The target was a DUF1874 domain-containing protein: MRYILNSAVITSPGTYRYRLLSVEEAKDWLDRGGFYSTIGYEETADAFERVFGVRPEVRRELIKMNPGDEALVFRLTKRLGDVSKKGHIGMEEVLANLEIGLLERIE

The starting antibody Fv, with heavy and light chains each numbered sequentially, was: VH: EVQLVQSGAEVKKPGSSVKVSCKASGYTSTLNLMHWVRQAPGQGLEWIGEILTAVDFTNYNQKFKDRATLTVDKSTSTAYMELSSLRSEDTAVYYCARVEVKGGTLQVRVIWGQGTLVTVSS VL: DIQMTQSPSSVSASVGDRVTITCKASQGIKNSLAWYQQKPGKSPKLLIYAANNLQSGVPSRFSDSGSGTDFTLTISSLQPEDFATYFCQQSRSTPPTFGGGTKVEIK

The predicted pose of the binder on its target:
Amino acid sequence: MRYILNSAVITSPGTYRYRLLSVEEAKDWLDRGGFYSTIGYEETADAFERVFGVRPEVRRELIKMNPGDEALVFRLTKRLGDVSKKGHIGMEEVLANLEIGLLERIE
Amino acid sequence: EVQLVQSGAEVKKPGSSVKVSCKASGYTSTLNLMHWVRQAPGQGLEWIGEILTAVDFTNYNQKFKDRATLTVDKSTSTAYMELSSLRSEDTAVYYCARVEVKGGTLQVRVIWGQGTLVTVSS
Amino acid sequence: DIQMTQSPSSVSASVGDRVTITCKASQGIKNSLAWYQQKPGKSPKLLIYAANNLQSGVPSRFSDSGSGTDFTLTISSLQPEDFATYFCQQSRSTPPTFGGGTKVEIK
Repeated sequence: MRYILNSAVITSPGTYRYRLLSVEEAKDWLDRGGFYSTIGYEETADAFERVFGVRPEVRRELIKMNPGDEALVFRLTKRLGDVSKKGHIGMEEVLANLEIGLLERIE
Repeated sequence: EVQLVQSGAEVKKPGSSVKVSCKASGYTSTLNLMHWVRQAPGQGLEWIGEILTAVDFTNYNQKFKDRATLTVDKSTSTAYMELSSLRSEDTAVYYCARVEVKGGTLQVRVIWGQGTLVTVSS
Repeated sequence: DIQMTQSPSSVSASVGDRVTITCKASQGIKNSLAWYQQKPGKSPKLLIYAANNLQSGVPSRFSDSGSGTDFTLTISSLQPEDFATYFCQQSRSTPPTFGGGTKVEIK
């Protein structure tokens, strides 16, 4: 399974690998398709759409990763405030408060 | 170190178009977030738009939305700004600026091109 | 759009003087403010980003204060290389907008 998460939450014991990704690496991962979003906040989904041009589903769901599963972690490191429908925050501020990682379950 | 080198000065007639290039070179040639800004003679700075080069996301100042086009050629690490339907008030120095953000560190670095003078006169 | 009002428009000062430049936003921008220095015929140079974050390589005599709508750039002891025009820029709301500039001149 390929997931999108807003934080690197581990819900079962196992061996995991987590590393940071560039926007380019994350886009390459997304372009392979077939992912299930559990991003829990509209603000995070808005930011995701601004960075990648596609809007993920907003689902407040904890997942259990099986060996071989991957998750793209799209994490806002602080609240950015009200992202209005037009005059929303600048891209620099989004990127400066954004952490993107790849979480892989090995075993 | 990243450097941004812009195309040379241009003289244009009203109603024509101009395409300014901005080539990234140095240790890192990725373009990241590129802004285009202009400065009319004796005036302040005015933002034209931005492009997030990894995904070709563009965002424009509403003032320029119908006339400006931002593009990137990733193979040459070159960003372009095209402005159509030129008027005398479009006479300005046009700058590209690259914003580099280290994710999770809140560090921001901004690097500017040297500027391109575009003169619009009959 | 958020209007950025800068004052004074110019200041005459001597080497060693303390120089203060103010910038007021037409609505709250939290700390999403940058300060730029520009010398004649040159491109702008970033001094301070996201309020209070000094760009690498910028002398410690440059500082700012404020949040919300009212911001101040301070040069604690003016040096010969500091004679330039200074601009504030907000990045809280699209489009990013700039102050009108403050020219710092030799007295």

All structures and binding effects described here were predicted by computation, not measured.

## Step 1: Heavy L33

Replacing L with F at heavy position 33 produced weaker predicted binding. The leucine had rested against target M91, E92 and L95. With phenylalanine, the complex could not be modelled reliably, so the contacts offered no explanation. The starting design remained the incumbent.

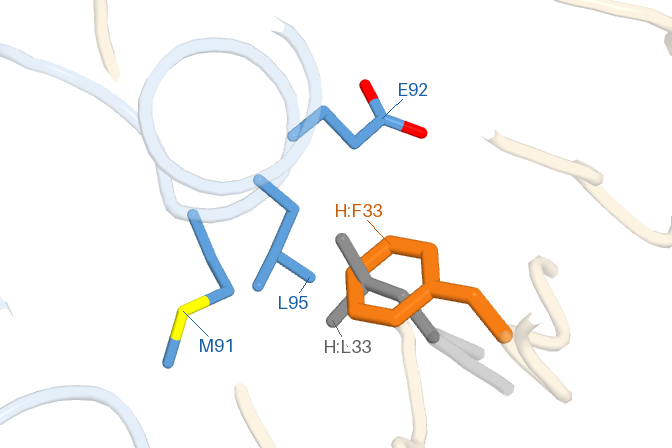
Heavy L to F at position 33, with the old side chain in gray, the new one in orange, and target M91, E92 and L95 in blue. In every panel, a dashed line is a polar contact in that particular model; the text goes by what most predictions agree on, which may be fewer bonds.

## Step 2: Heavy L52

For L to I at heavy position 52, predicted binding was lower. Leucine had packed against target V51. Isoleucine branches closer to the backbone and may have fitted less well, but the variant's placement on the target was too uncertain to tell. Leucine stayed.

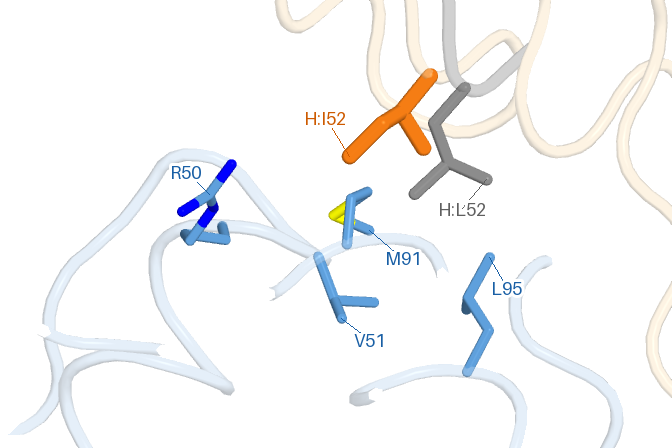
Heavy L to I at position 52, with target R50, V51, M91 and L95.

## Step 3: Heavy T30

The T to N replacement at heavy position 30 was about neutral for predicted affinity. Threonine had only grazed target E24, whereas asparagine packed against it and hydrogen-bonded to target S22. The added contacts brought no clear benefit, and the replacement was set aside.

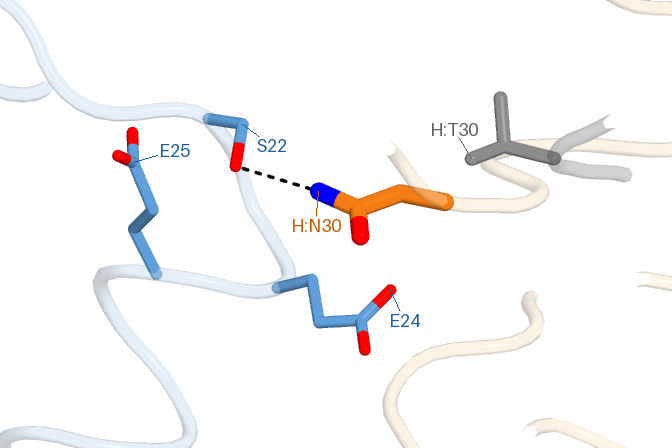
Heavy T to N at position 30, with target S22, E24 and E25.

## Step 4: Heavy V55

When V to T was introduced at heavy position 55, the verdict was a large improvement in predicted binding. Valine had packed against target K27 and F52. Threonine kept those contacts, added packing against target V51 and hydrogen-bonded to its backbone.

Threonine has nearly the shape of valine, with a hydroxyl in place of a methyl group, so it probably satisfied a polar backbone group without spoiling the fit. Packing also shifted elsewhere in the heavy chain. This variant became the incumbent.

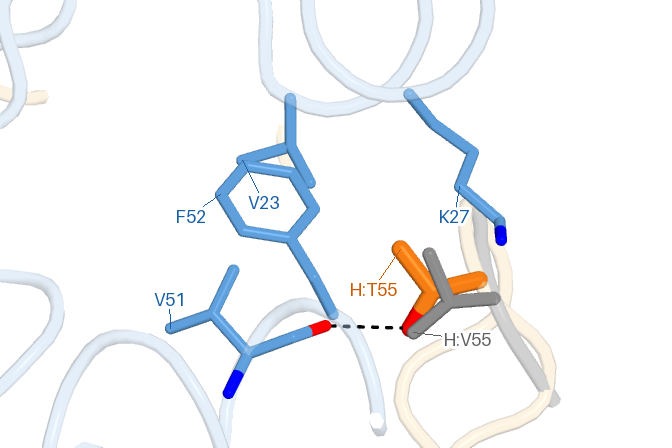
Heavy V to T at position 55, with target V23, K27, V51 and F52.

## Step 5: Light R92

Changing R to N at light position 92 weakened predicted binding. Arginine had formed a salt bridge with target E93, hydrogen-bonded to the target backbone at L80, D82 and G90, and lain against target V83. Asparagine merely brushed target H88, I89 and G90. A short, neutral side chain apparently could not supply arginine's reach or charge, and the incumbent stood.

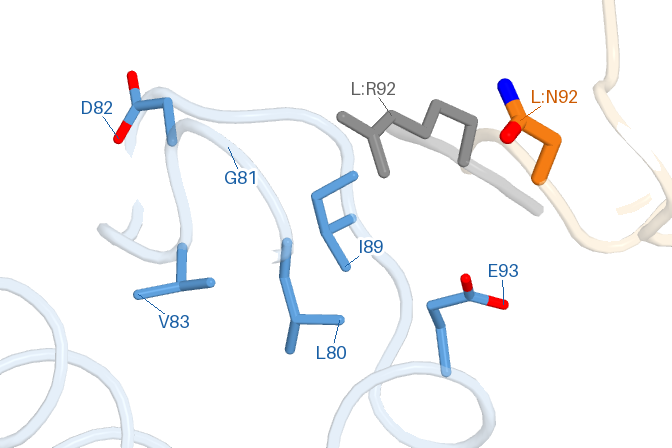
Light R to N at position 92, with target L80, D82, V83, I89 and E93.

## Step 6: Light S32

For S to L at light position 32, predicted binding was higher. Serine's hydrogen bond to target E93 gave way to packing against the same residue. Glutamate has a nonpolar stretch before its charged tip, which leucine may have covered to advantage. Elsewhere, heavy G104 and L106 gained contacts with target A96, while heavy L31 lost some packing. The replacement joined heavy T55 in the new incumbent.

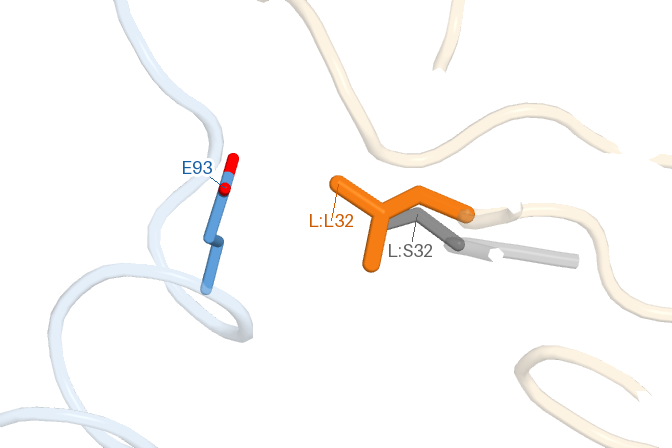
Light S to L at position 32, with target E93.

## Step 7: Light R92

The R to V replacement at light position 92 greatly reduced predicted affinity. Valine preserved the main-chain hydrogen bond to target G90, but the contacts with target L80, D82 and V83 disappeared, as did the salt bridge to E93. As with asparagine, the likely cause was the loss of a long, positively charged side chain. Arginine was retained.

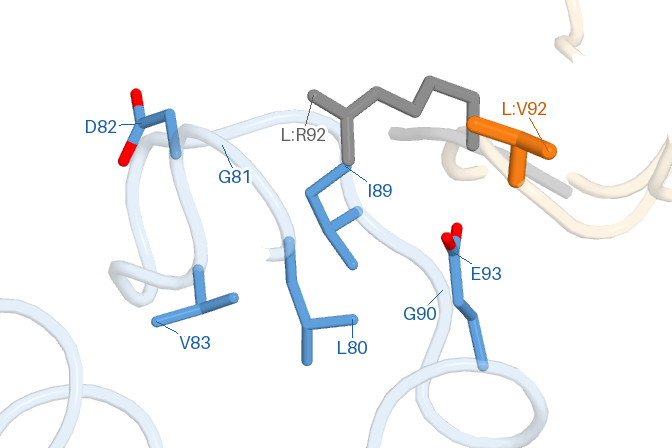
Light R to V at position 92, with target L80, D82, V83, G90 and E93.

## Step 8: Heavy L33

When L to F at heavy position 33 was introduced into the current incumbent, predicted binding showed little change. Phenylalanine kept leucine's packing against target M91 and E92 and also reached L95, while heavy V101 lost contact with target E92. The same replacement had hurt the starting design, which suggested that its effect depended on the surrounding sequence. It was not adopted.

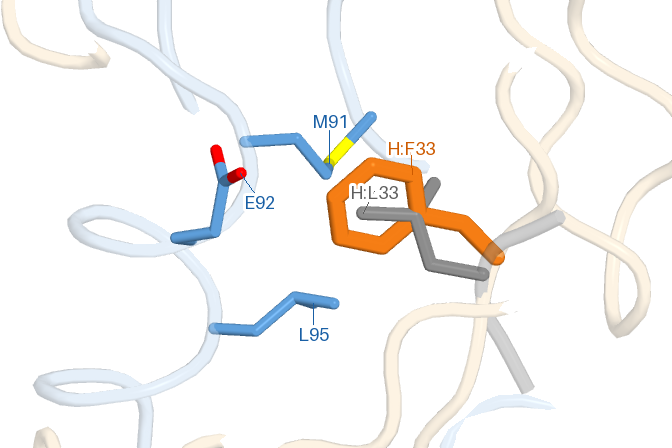
Heavy L to F at position 33, with target M91, E92 and L95.

## Step 9: Heavy G103

Changing G to I at heavy position 103 left predicted binding essentially unaltered. Glycine had scarcely met target L95 and A96, whereas isoleucine packed against target V23, L98 and I100. However, heavy V101 lost its packing against target E92 and A96, and the backbone hydrogen bond of heavy G104 moved from target A96 to L95. Gains and losses may have cancelled, and glycine stayed.

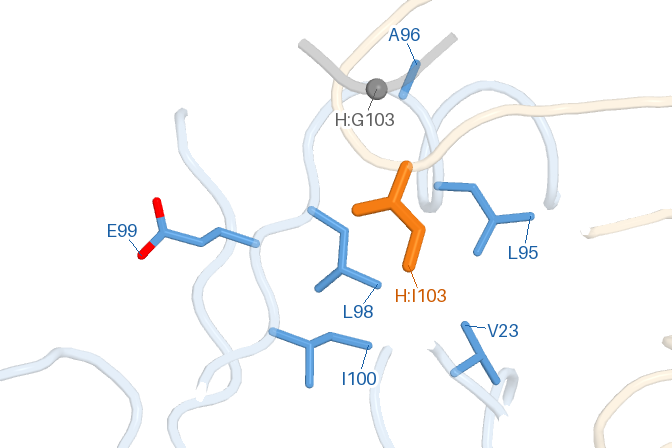
Heavy G to I at position 103, with target V23, L95, A96, L98 and I100.

## Step 10: Heavy F57

For F to V at heavy position 57, computed binding was stronger. Phenylalanine had lain against target R50 and G53, while valine settled against target F52, with no contact changes elsewhere. The compact side chain may have suited this helix end better than the ring, although the contacts alone did not establish why. The variant became the incumbent, carrying heavy T55 and light L32 with it.

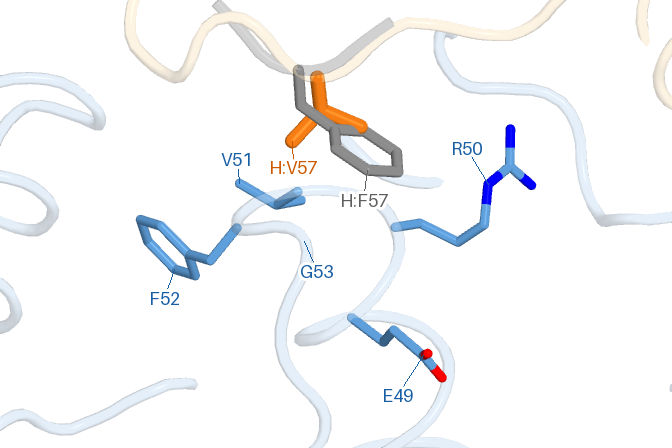
Heavy F to V at position 57, with target R50, F52 and G53.

## Step 11: Heavy G103

The G to I replacement at heavy position 103, now alongside heavy V57, was again about neutral for predicted affinity. Isoleucine reached target V23, L98 and I100, which glycine had not, and heavy V101 again gave up target E92 and A96. Even with a new backbone hydrogen bond between heavy T105 and target A96, the loop seemed only to trade contacts. The incumbent was unchanged.

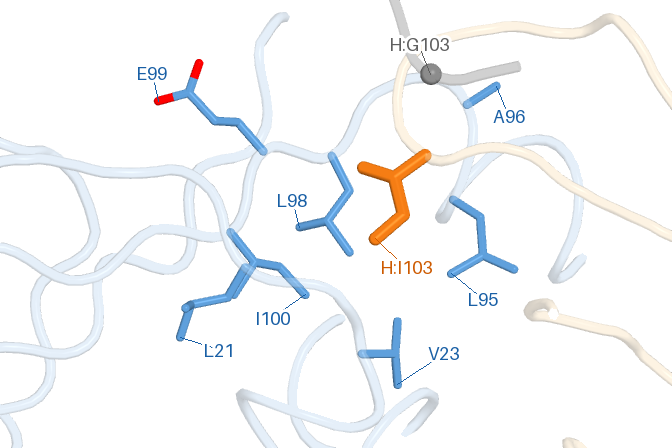
Heavy G to I at position 103, with target L21, V23, A96, L98 and I100.

## Step 12: Heavy T55

When T to M was introduced at heavy position 55, predicted binding was severely impaired. Methionine still packed against target K27 and F52 and extended to V23, but it lost the packing and hydrogen bond at target V51. Neighbouring heavy A54 also lost contact with target V23. The missing hydroxyl and the extra bulk were both plausible causes, and threonine was kept.

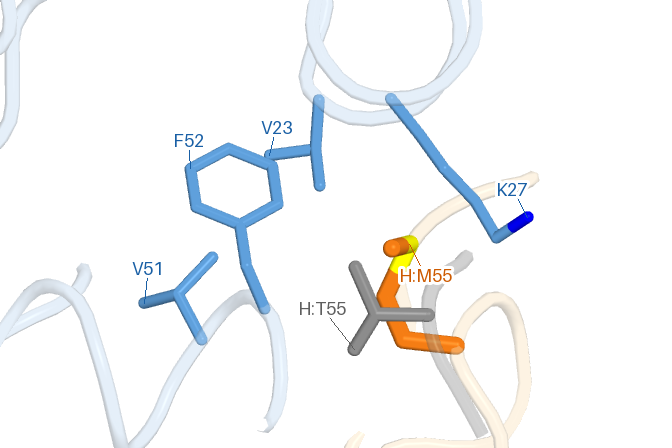
Heavy T to M at position 55, with target V23, K27, V51 and F52.

## Step 13: Light Y49

Changing Y to I at light position 49 produced much the same predicted binding. This framework tyrosine had only skimmed target E92, and isoleucine made no consistent contact with the target. There was apparently little to lose here, and the incumbent stood.

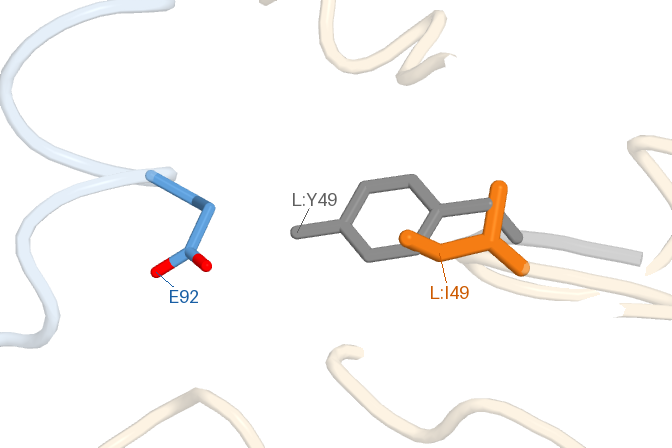
Light Y to I at position 49, with target E92.

## Step 14: Heavy L33

For L to W at heavy position 33, predicted binding was far lower. Like phenylalanine, tryptophan added target L95 to leucine's contacts with M91 and E92. This time, however, target E92 lost its hydrogen bond to heavy H35 as well as its packing with heavy V101, and engaged light S91 instead. The larger ring system probably disturbed the fit around that glutamate more than phenylalanine had in step 8. Leucine remained.

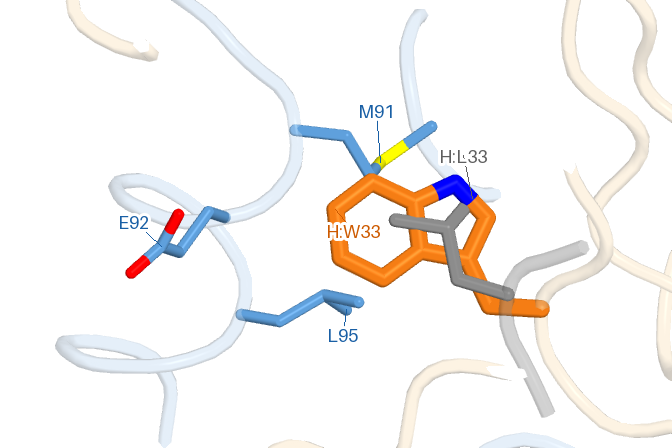
Heavy L to W at position 33, with target M91, E92 and L95.

## Step 15: Light T94

The T to V replacement at light position 94 had little effect on predicted affinity. Valine gave up threonine's hydrogen bond to target R50, but kept the main-chain bond to target H88 and packed against that residue. Unlike the hydroxyl at heavy position 55, this one appeared dispensable, perhaps because the new packing compensated. The replacement was not carried forward.

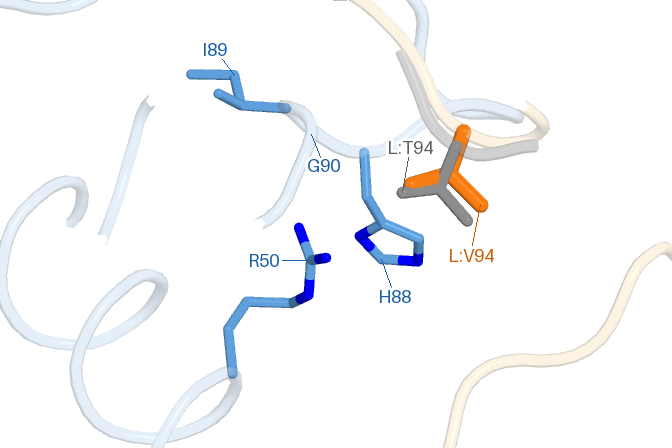
Light T to V at position 94, with target R50, H88, I89 and G90.

## Step 16: Light S91

When S to T was introduced at light position 91, the predicted verdict was no real change. Both residues made only glancing contact with target G90 and E92, so the added methyl group seemed to find nothing useful to do. Serine stayed.

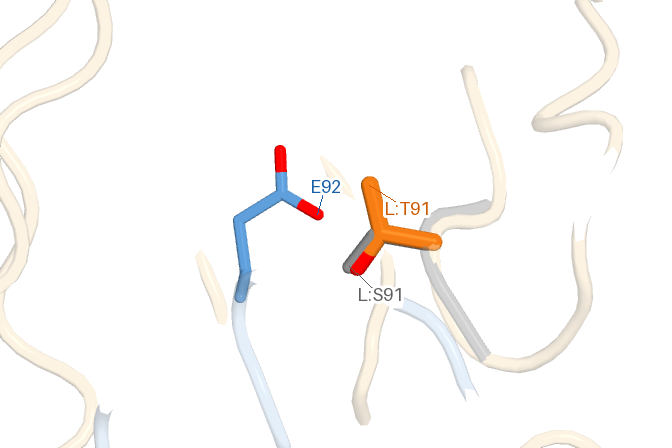
Light S to T at position 91, with target E92.

## Step 17: Heavy T55

Changing T to L at heavy position 55 produced much weaker predicted binding. Leucine matched threonine's packing against target K27, V51 and F52 and added V23, yet it lacked the hydrogen bond to the V51 backbone. As with methionine, heavy A54 parted from target V23 and light T94 from target R50. Extra nonpolar contact was apparently no substitute for a small side chain with a hydroxyl, and the incumbent held.

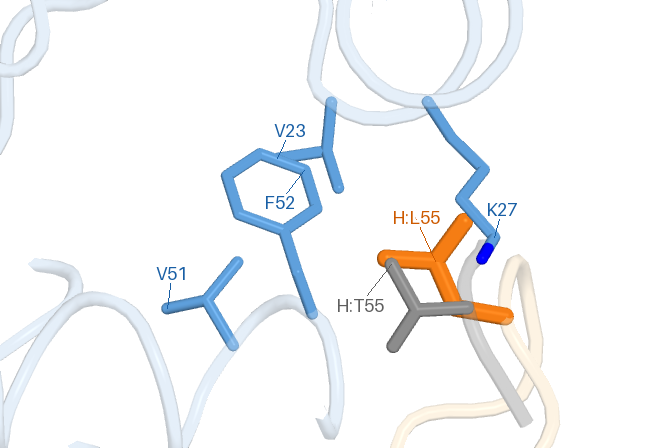
Heavy T to L at position 55, with target V23, K27, V51 and F52.

## Step 18: Heavy L106

For L to V at heavy position 106, predicted binding was steady. Leucine had packed against target A96, while the shorter valine had no lasting contact with the target. That packing therefore seemed to contribute little. The replacement was not kept.

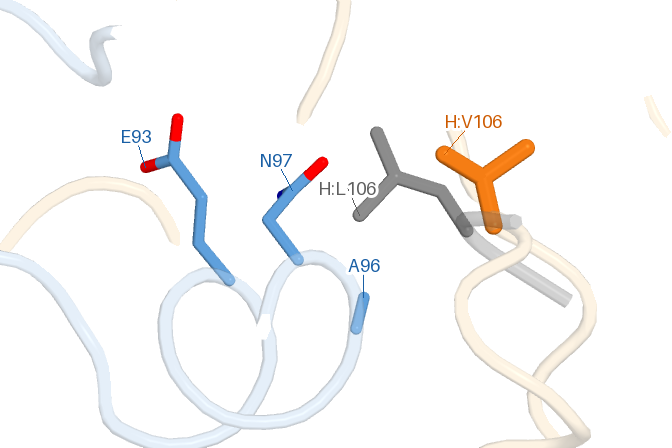
Heavy L to V at position 106, with target E93, A96 and N97.

## The best design and what the predictions favored

The best design of the series was the incumbent from step 10, with far stronger predicted binding than the start. It combined V to T at heavy position 55, F to V at heavy position 57 and S to L at light position 32.

Its sequence was: VH: EVQLVQSGAEVKKPGSSVKVSCKASGYTSTLNLMHWVRQAPGQGLEWIGEILTATDVTNYNQKFKDRATLTVDKSTSTAYMELSSLRSEDTAVYYCARVEVKGGTLQVRVIWGQGTLVTVSS VL: DIQMTQSPSSVSASVGDRVTITCKASQGIKNLLAWYQQKPGKSPKLLIYAANNLQSGVPSRFSDSGSGTDFTLTISSLQPEDFATYFCQQSRSTPPTFGGGTKVEIK

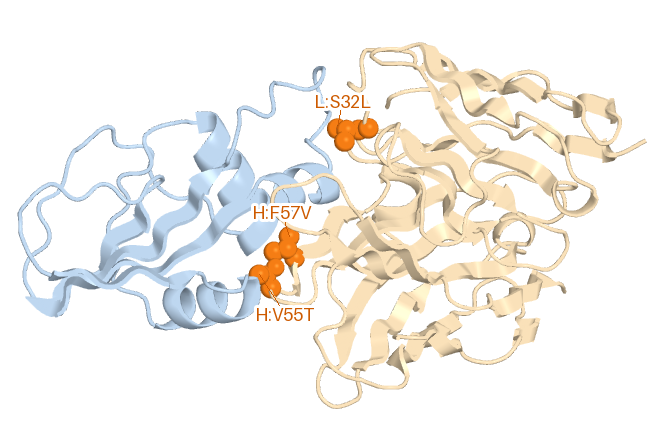
The whole final complex, with the target in pale blue, the binder in pale orange and the side chains that differ from the start as orange spheres.

The predictions most clearly favored precise polar contacts at heavy position 55 and light position 92. The first called for threonine, small enough to sit among target K27, V51 and F52 and able to hydrogen-bond to the V51 backbone. Valine, leucine and methionine all fared far worse. The second called for arginine, long enough to reach the target loop from L80 to V83 and charged to pair with target E93. Neither asparagine nor valine could stand in for it.

Around these positions, the predictions favored moderately sized aliphatic side chains: leucine at light 32 against target E93, valine at heavy 57 against target F52, and leucine at heavy 52 against target V51, where even isoleucine did worse. Leucine also sufficed at heavy 33, against target M91 and E92. Aromatic rings there were best avoided, since phenylalanine was neutral at best and tryptophan was costly.

Heavy positions 30, 103 and 106 and light positions 49, 91 and 94 tolerated the replacements tried without rewarding them. Simply adding contacts was not enough to improve predicted binding, which appeared to depend on matching each side chain's size and polarity to its site.